Tuning a nanobody against a Roizmanbacteria nuclease-domain protein

The target is a Phage-Barnase-EndoU-ColicinE5/D-RelE like nuclease 2 domain-containing protein from Candidatus Roizmanbacteria. The site combines its N-terminal segment with short strands and nearby helices.

Target sequence: MSHQTFKSRSDVPIRLTSERLAHILENHQEMMSYVFELEVIIRDPDYIIEGKQQERISLREYKNYYLVVIYKEDQNTKDGFIITAFKTTNIQYYSRKNILWKKI

Starting nanobody: EVQLVESGGGVVQPGGSLRLSCVASRITVSTTMMAWYRQTPGNQRDWLATILWDGSTYYADSVKGRFTVSRDNAKNTVYLQMNSLRPEDTALYYCRDGSGGYWGQGTLVTVSS

Predicted starting complex, target first:
């Protein structure tokens, strides 16, 4: 088995490979305790902002931080993949991006 | 619906060992990520260990070197081998699947002299 998938809010399967997860954990060691939150961030984010090169940035807001997943999806081919994920307190940086969708 | 049933908890003295089991139904443990968490009263569940579909494992710093996650695919079961137990390991221990985010009911581990 080379990957697991999570459904995006648009019902597109988003792939997470072992290789991609290893890169996330190598670059963002704080994500070790949040690996199982990647599913809910993709499926049920608090908001989605526009990223570079057609990337989507899903965020879930927690008390003192955000958990962030950057991914791509293509609704025509019903395919997508996770690029990276991390924890951040830099709320102001993300508030300056174009919001594509926000949970009411 | 997915069901996860933890067992193997009990009372041990400091320095002791226990092996926890998590038997899964309606999912295949070898094709998803599975994890162990624990919870003390008044606190959030703390992540301890993860085993991926390819057998790779990851551990929280607090348990690395003392705890080992493994699985038996034929029994559809995930294990947590806990060695060198300390009083601060006293908690309700849960397993969790990664595909749907299901939890078990938990098994109580008490470490006391």
């Amino acid at each position: 088995m080379s990957h697991q998938t999570f459904k995006s809010r648009s019902d597109v399967p988003i792939r997470l490979t072992s290789e991609r997860l290893a890169h996330i954990l190598e670059n963002h060691q704080e994500m070790m305790s949040y690996v199982f939150e990647l599913e809910v961030i993709i499926r049920d984010p608090d908001y989605i902002i526009e990223g570079k090169q057609q990337e989507r940035i899903s965020l879930r807001e927690y008390k003192n931080y955000y958990l962030v997943v950057i991914y791509k999806e293509d609704q025509n081919t019903k395919d997508g993949f996770i690029i990276t994920a991390f924890k951040t307190t830099n709320i102001q940086y993300y508030s300056r991006k174009n919001i594509l969708w926000k949970k009411i | 619906e997915v069901q996860l049933v933890e067992s193997g908890g009990g009372v041990v003295q400091p320095g002791g060992s226990l092996r926890l089991s998590c038997v899964a139904s309606r999912i295949t443990v070898s094709t998803t990520m599975m994890a162990w968490y624990r919870q003390t009263p008044g606190n959030q569940r703390d992540w301890l260990a993860t085993i991926l579909w390819d057998g790779s494992t990851y551990y929280a710093d607090s348990v690395k070197g003392r705890f080992t996650v493994s699985r038996d695919n034929a029994k559809n079961t995930v294990y947590l081998q806990m060695n060198s137990l300390r009083p601060e390991d006293t908690a309700l221990y849960y397993c969790r699947d990664g595909s749907g985010g299901y939890w078990g009911q938990g098994t109580l581990v008490t470490v006391s002299s």

Numbering runs sequentially along each chain rather than following an antibody scheme. Every structure and outcome here is computed, and none is measured. All edits are to the binder, and each variant is made from and compared with the running best, initially the starting nanobody.

Is T32→S a predicted upgrade for binding? Binder T32, in CDR1, hydrogen-bonds to target Q4.

Result: No, it is a predicted downgrade. Serine only grazes target Q4, and binder G98 loses its backbone hydrogen bond to that residue. Threonine's methyl may help orient the hydroxyl in this setting.

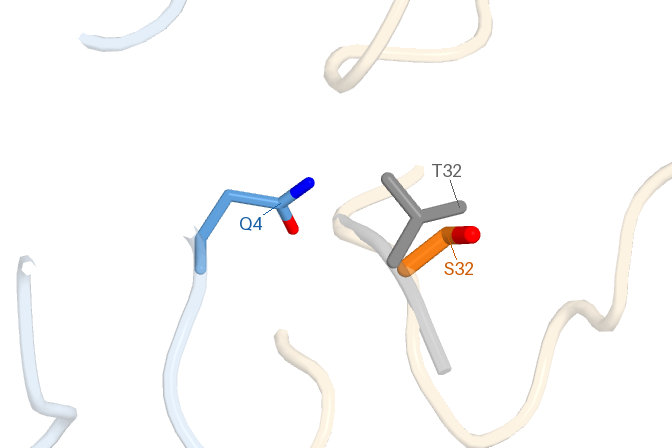
T32→S beside target Q4, with the old side chain gray, the new one orange and target residues blue. Only one of the repeated predictions is pictured each time, with dashes for its possible hydrogen bonds; only those that persist from model to model count as bonds in the text.

Can we order S99→W and expect to keep binding? Binder S99, in CDR3, brushes target Q4 and E39.

Result: No, predicted binding drops sharply. The variant has no reliable docked position, perhaps because the large indole lacks room.

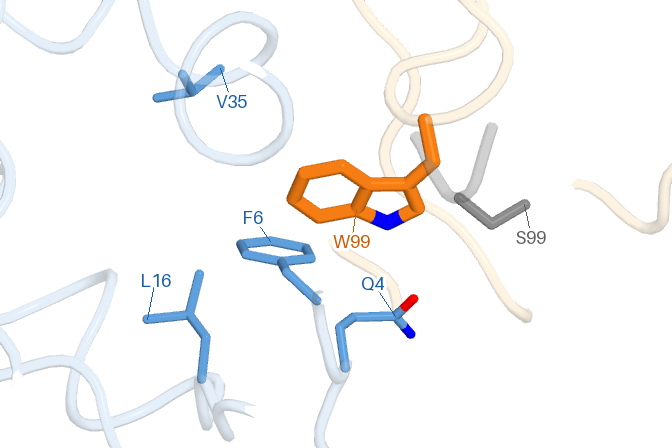
S99→W with target Q4, F6, L16 and V35.

Does M33→I + S99→W cost any predicted binding? Binder M33, in CDR1, rests on target F6, V35 and F36, while binder S99 makes little contact.

Result: No, it gains predicted binding and becomes the running best. I33 keeps target V35 and F36 but leaves F6. W99 lies against target Q4, F6, V35, F36 and E39 and hydrogen-bonds to Q4. Binder T31 gains a backbone hydrogen bond to target Q4, though binder T32, W53 and G98 lose hydrogen bonds. Since tryptophan alone fares badly, the shorter isoleucine probably opens space for it on this hydrophobic patch.

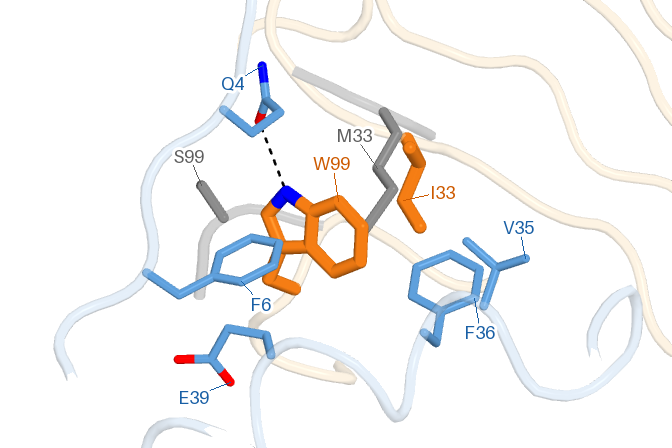
M33→I + S99→W with target Q4, F6, V35, F36 and E39.

Is T32→S a predicted upgrade on this background? Binder T32 now only skims target Q4.

Result: No, it is a large predicted downgrade. S32 makes no lasting contact, and binder W99 slips off target V35, although binder Y58 reaches target A22. Threonine may be supporting the neighboring loops here.

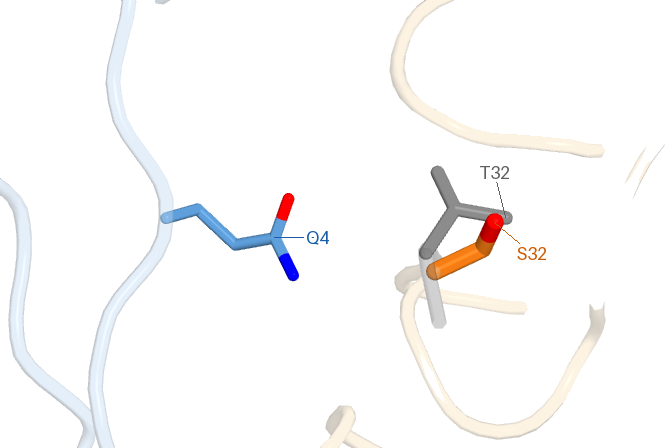
T32→S near target Q4.

Can we order D54→Y + Y59→I + R96→F and expect to keep binding? In CDR2, binder D54 hydrogen-bonds to target S18 and binder Y59 grazes target M32. Binder R96, in CDR3, lies on target F36 and forms a salt bridge with E37.

Result: No, predicted binding falls steeply. No dependable pose emerges. Removing two charged partners may be responsible, but the edits cannot be separated.

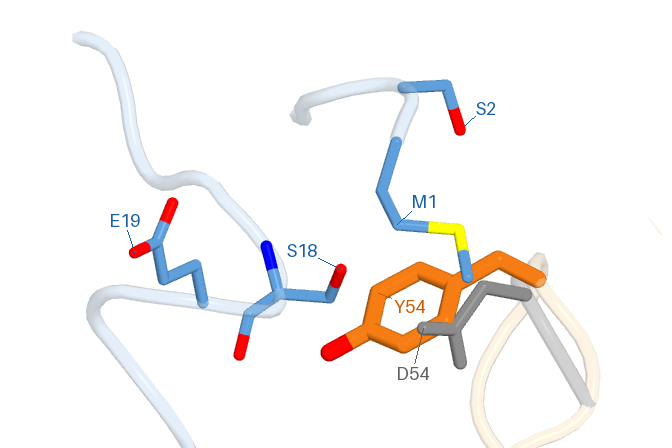
D54→Y laid onto the earlier design's pose, with target M1, S2, S18 and E19.

Does Y58→F cost any predicted binding? Binder Y58, in CDR2, leans on target L25.

Result: No cost; predicted binding holds about level, and the edit is not kept. F58 touches target A22 as well as L25. The ring seems to matter on this nonpolar helix face, while the hydroxyl is dispensable.

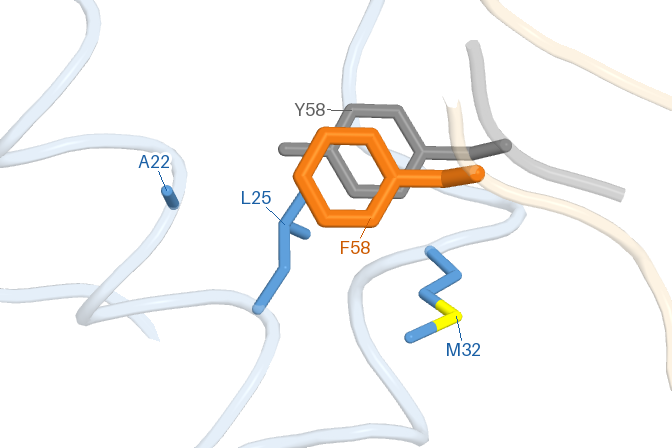
Y58→F with target A22, L25 and M32.

Is T31→D + I33→T + Y58→F a predicted upgrade? Binder T31, in CDR1, bonds through its backbone to target Q4, binder I33 covers target V35 and F36, and binder Y58 meets target L25.

Result: No, it is a major predicted downgrade. D31 keeps the backbone bond and F58 spans target A22, L25 and M32, but T33 loses target V35. Binder Y37 picks up target F36, while the salt bridge of binder R96 disappears. Y58→F is neutral alone, so suspicion falls on the new charge at 31, the polar group at 33, or both.

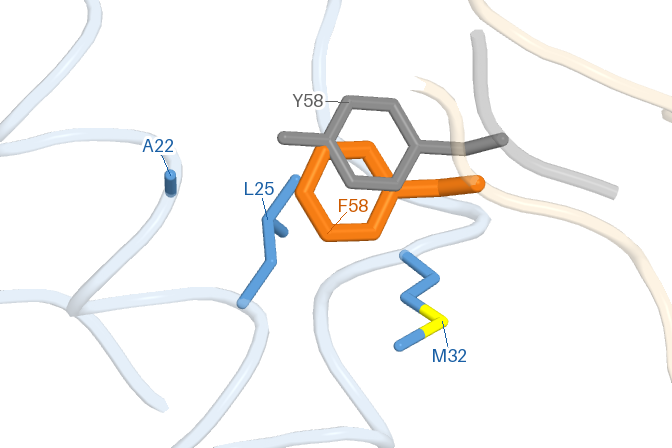
Y58→F in the combined variant, with target A22, L25 and M32.

Can we order A35→L and expect to keep binding? Binder A35, in CDR1, sits against target F36.

Result: No, predicted binding drops heavily. The variant finds no convincing placement. Alanine probably leaves room for the target's ring that leucine would fill.

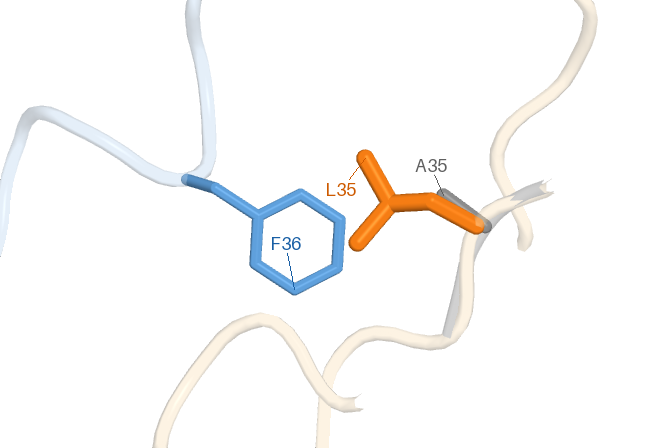
A35→L laid onto the earlier design's pose, with target F36.

Does T28→D + Y58→F cost any predicted binding? Binder T28, in CDR1, has no consistent target contact, and binder Y58 rests on target L25.

Result: No cost; predicted binding is about unchanged, and the running best stays. D28 remains off the interface, which probably explains why its charge is tolerated. F58 meets target A22, L25 and M32, and binder W53 adds target T17, without evident benefit.

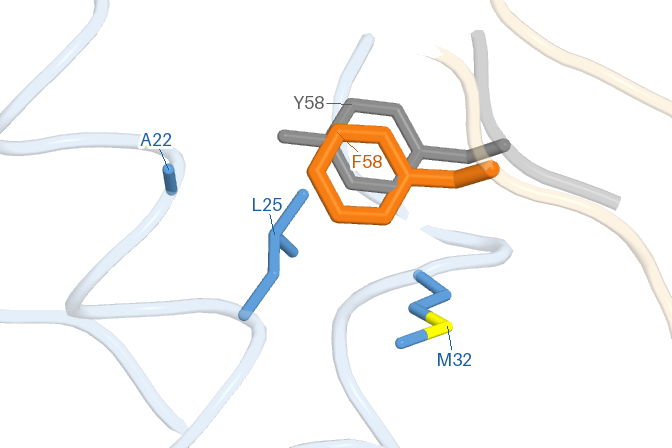
Y58→F with target A22, L25 and M32.

Is G100→D a predicted upgrade? Binder G100, in CDR3, makes no regular contact with the target.

Result: No, it is a steep predicted downgrade. D100 makes none either, so contacts do not explain the loss.

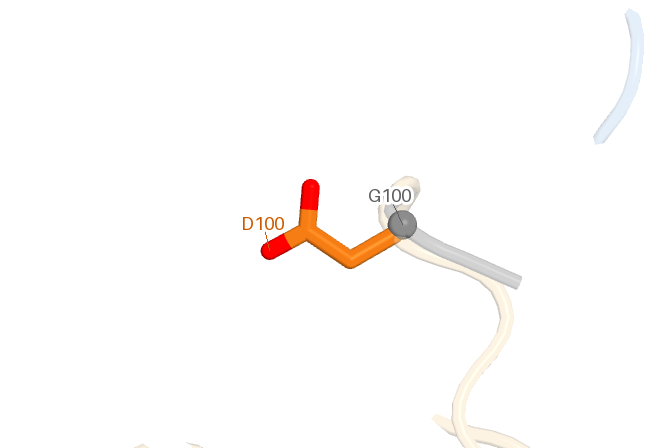
G100→D, with no target residue close enough to draw.

Can we order D54→F + Y58→R + G98→D and expect to keep binding? Binder D54 hydrogen-bonds to target S18, binder Y58 lies on target L25, and binder G98, in CDR3, brushes target F36.

Result: No, predicted binding falls sharply. There is no trustworthy pose. The edits remove a hydrogen-bonding group and put charges beside hydrophobic residues, and any of them could contribute.

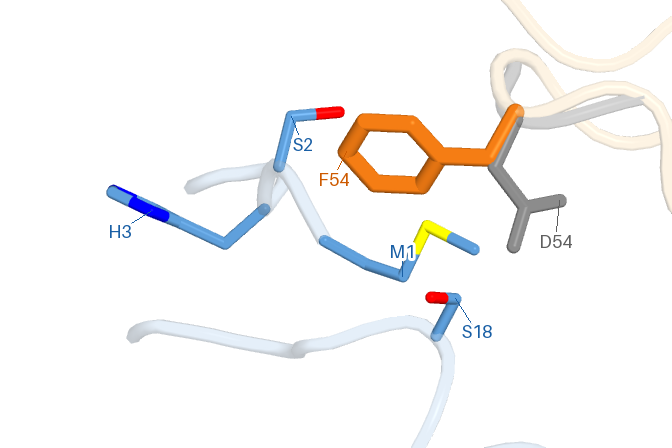
D54→F laid onto the earlier design's pose, with target M1, S2, H3 and S18.

Does Y58→N cost any predicted binding? The ring of binder Y58 covers target L25.

Result: Yes, much predicted binding is lost. The variant does not dock convincingly. Since phenylalanine is tolerated, asparagine is probably too small and polar for this surface.

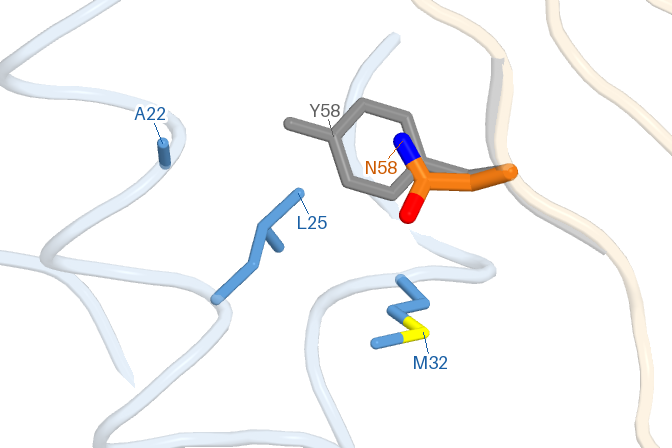
Y58→N laid onto the earlier design's pose, with target A22, L25 and M32.

Is T32→S + Y58→F + W99→T a predicted upgrade? Binder T32 grazes target Q4, binder Y58 meets target L25, and binder W99 stretches across target Q4, F6, V35, F36 and E39.

Result: No, it is a large predicted downgrade. F58 adds target A22, but S32 and T99 only skim target Q4, and binder T31 loses its backbone bond. Uncovering the hydrophobic patch likely hurts, though T32→S alone is also damaging on this background.

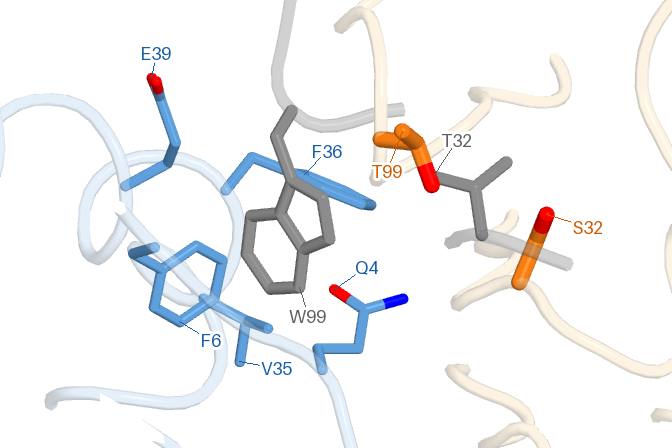
T32→S + W99→T with target Q4, F6, V35, F36 and E39.

Can we order T32→S + Y58→F + D97→F and expect to keep binding? Binder T32 skims target Q4, binder Y58 leans on target L25, and binder D97, in CDR3, grazes target F36.

Result: Yes, binding is predicted to improve, and all three edits join the running best. S32 now hydrogen-bonds to target Q4, and F58 covers target A22, L25 and M32. F97 still hardly reaches target F36. It may reshape the loops so that serine fits, but it is never tested alone, so the credit belongs to the combination.

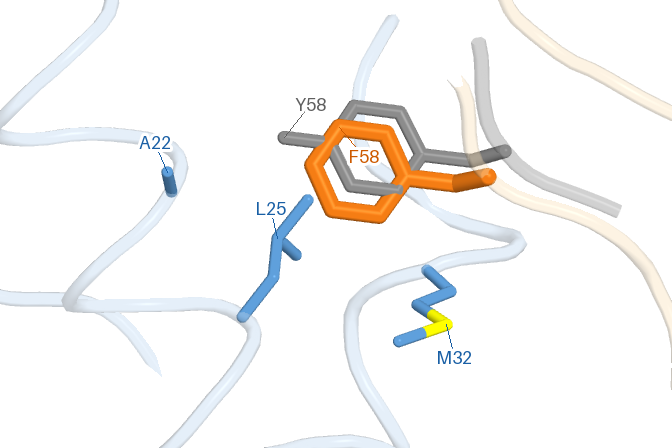
Y58→F in the combined variant, with target A22, L25 and M32.

Does T31→N + D54→S + W99→T cost any predicted binding? Binder T31 bonds through its backbone to target Q4, binder D54 bonds to target S18, and binder W99 covers the patch around target F6, V35 and F36.

Result: Yes, the predicted loss is large. N31 keeps the backbone bond, but S54 scarcely reaches target S18. T99 hydrogen-bonds to target E39 and leaves the hydrophobic patch. That bond seems a poor trade for an indole, although the other edits may share the blame.

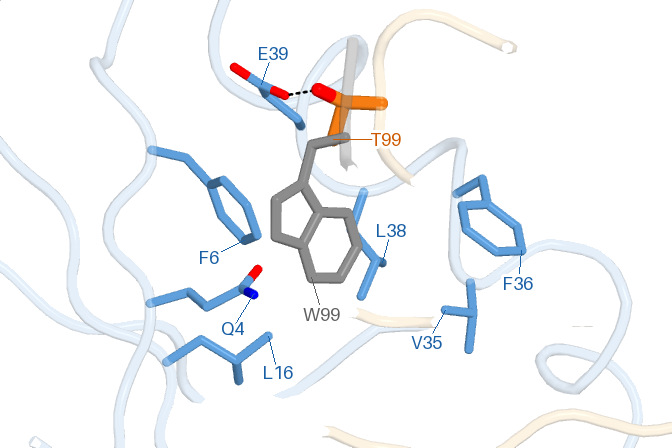
W99→T with target Q4, F6, L16, V35, F36, L38 and E39.

Is G100→D a predicted upgrade on the current background? Binder G100 still has no lasting target contact.

Result: Yes, it is a predicted upgrade and is carried forward. D100 stays clear of the target, while binder L52 gains contact with target S18. Contacts hardly explain the reversal. One possibility is that CDR3 accommodates this acid only once nearby D97 is gone.

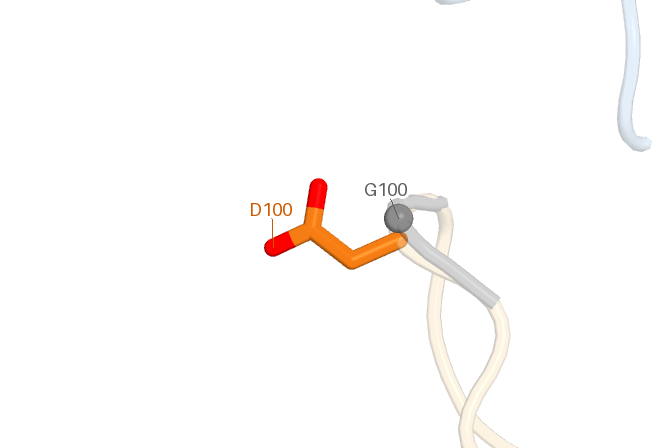
G100→D, with no target residue near enough to show.

Can we order W53→Y and expect to keep binding? Binder W53, in CDR2, lies against target S2, Q4, T17, S18 and L21.

Result: No, predicted binding drops steeply. Y53 retains only target S18. Binder T31 and S32 lose their bonds to target Q4, and binder I33 leaves target V35, despite new contacts elsewhere with target L21, A22 and E26. The smaller ring probably cannot bridge the N-terminal segment and the helix, letting the binder shift.

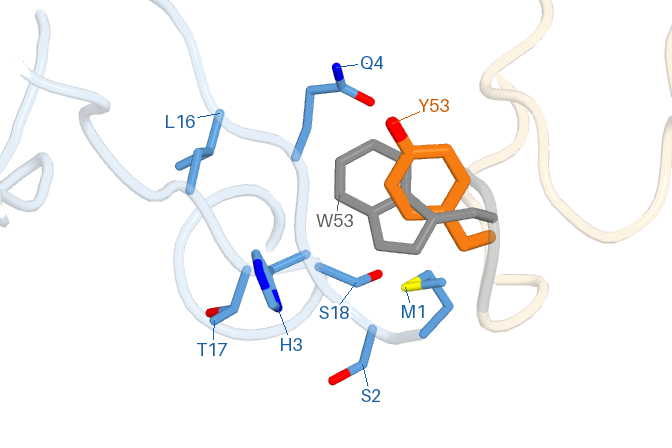
W53→Y with target M1, S2, H3, Q4, L16, T17 and S18.

The overall best carries T32→S + M33→I + Y58→F + D97→F + S99→W + G100→D. It is predicted to bind far better than the start, with a confidently modelled interface.

Final nanobody: EVQLVESGGGVVQPGGSLRLSCVASRITVSTSIMAWYRQTPGNQRDWLATILWDGSTFYADSVKGRFTVSRDNAKNTVYLQMNSLRPEDTALYYCRFGWDGYWGQGTLVTVSS

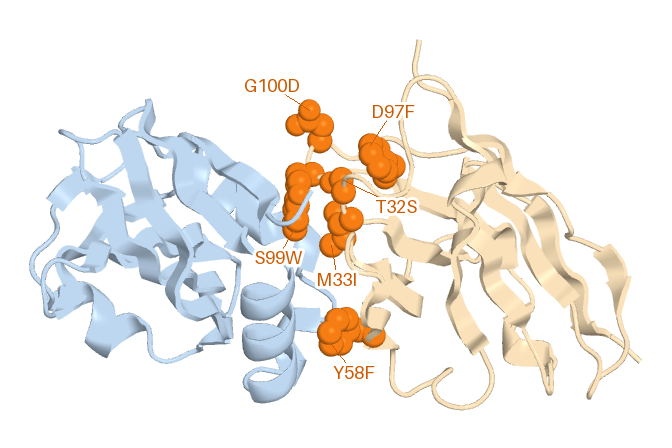
The final complex, with the target pale blue, the binder pale orange and side chains that differ from the start as orange spheres.

The predictions favor a hydrophobic cover for target F6, V35 and F36: tryptophan at binder 99, paired with isoleucine at 33 and a small alanine at 35. They also favor tryptophan at binder 53, reaching from target S2 to L21, and an aromatic ring at 58 over target L25. Binder W47, L52 and R96 complete the packing. On the polar side, target Q4 takes hydrogen bonds from binder S32, W99 and the backbone of T31. Target S18 pairs with binder D54, which is worth keeping despite the like charge of nearby target E19, though it is never changed alone.

The predictions disfavor added bulk at binder 35, a smaller ring at 53, and small polar replacements at 58 and probably 33 and 99. T32→S, S99→W and G100→D each hurt in one setting yet belong to the best design, so they should not be transplanted without their companion edits.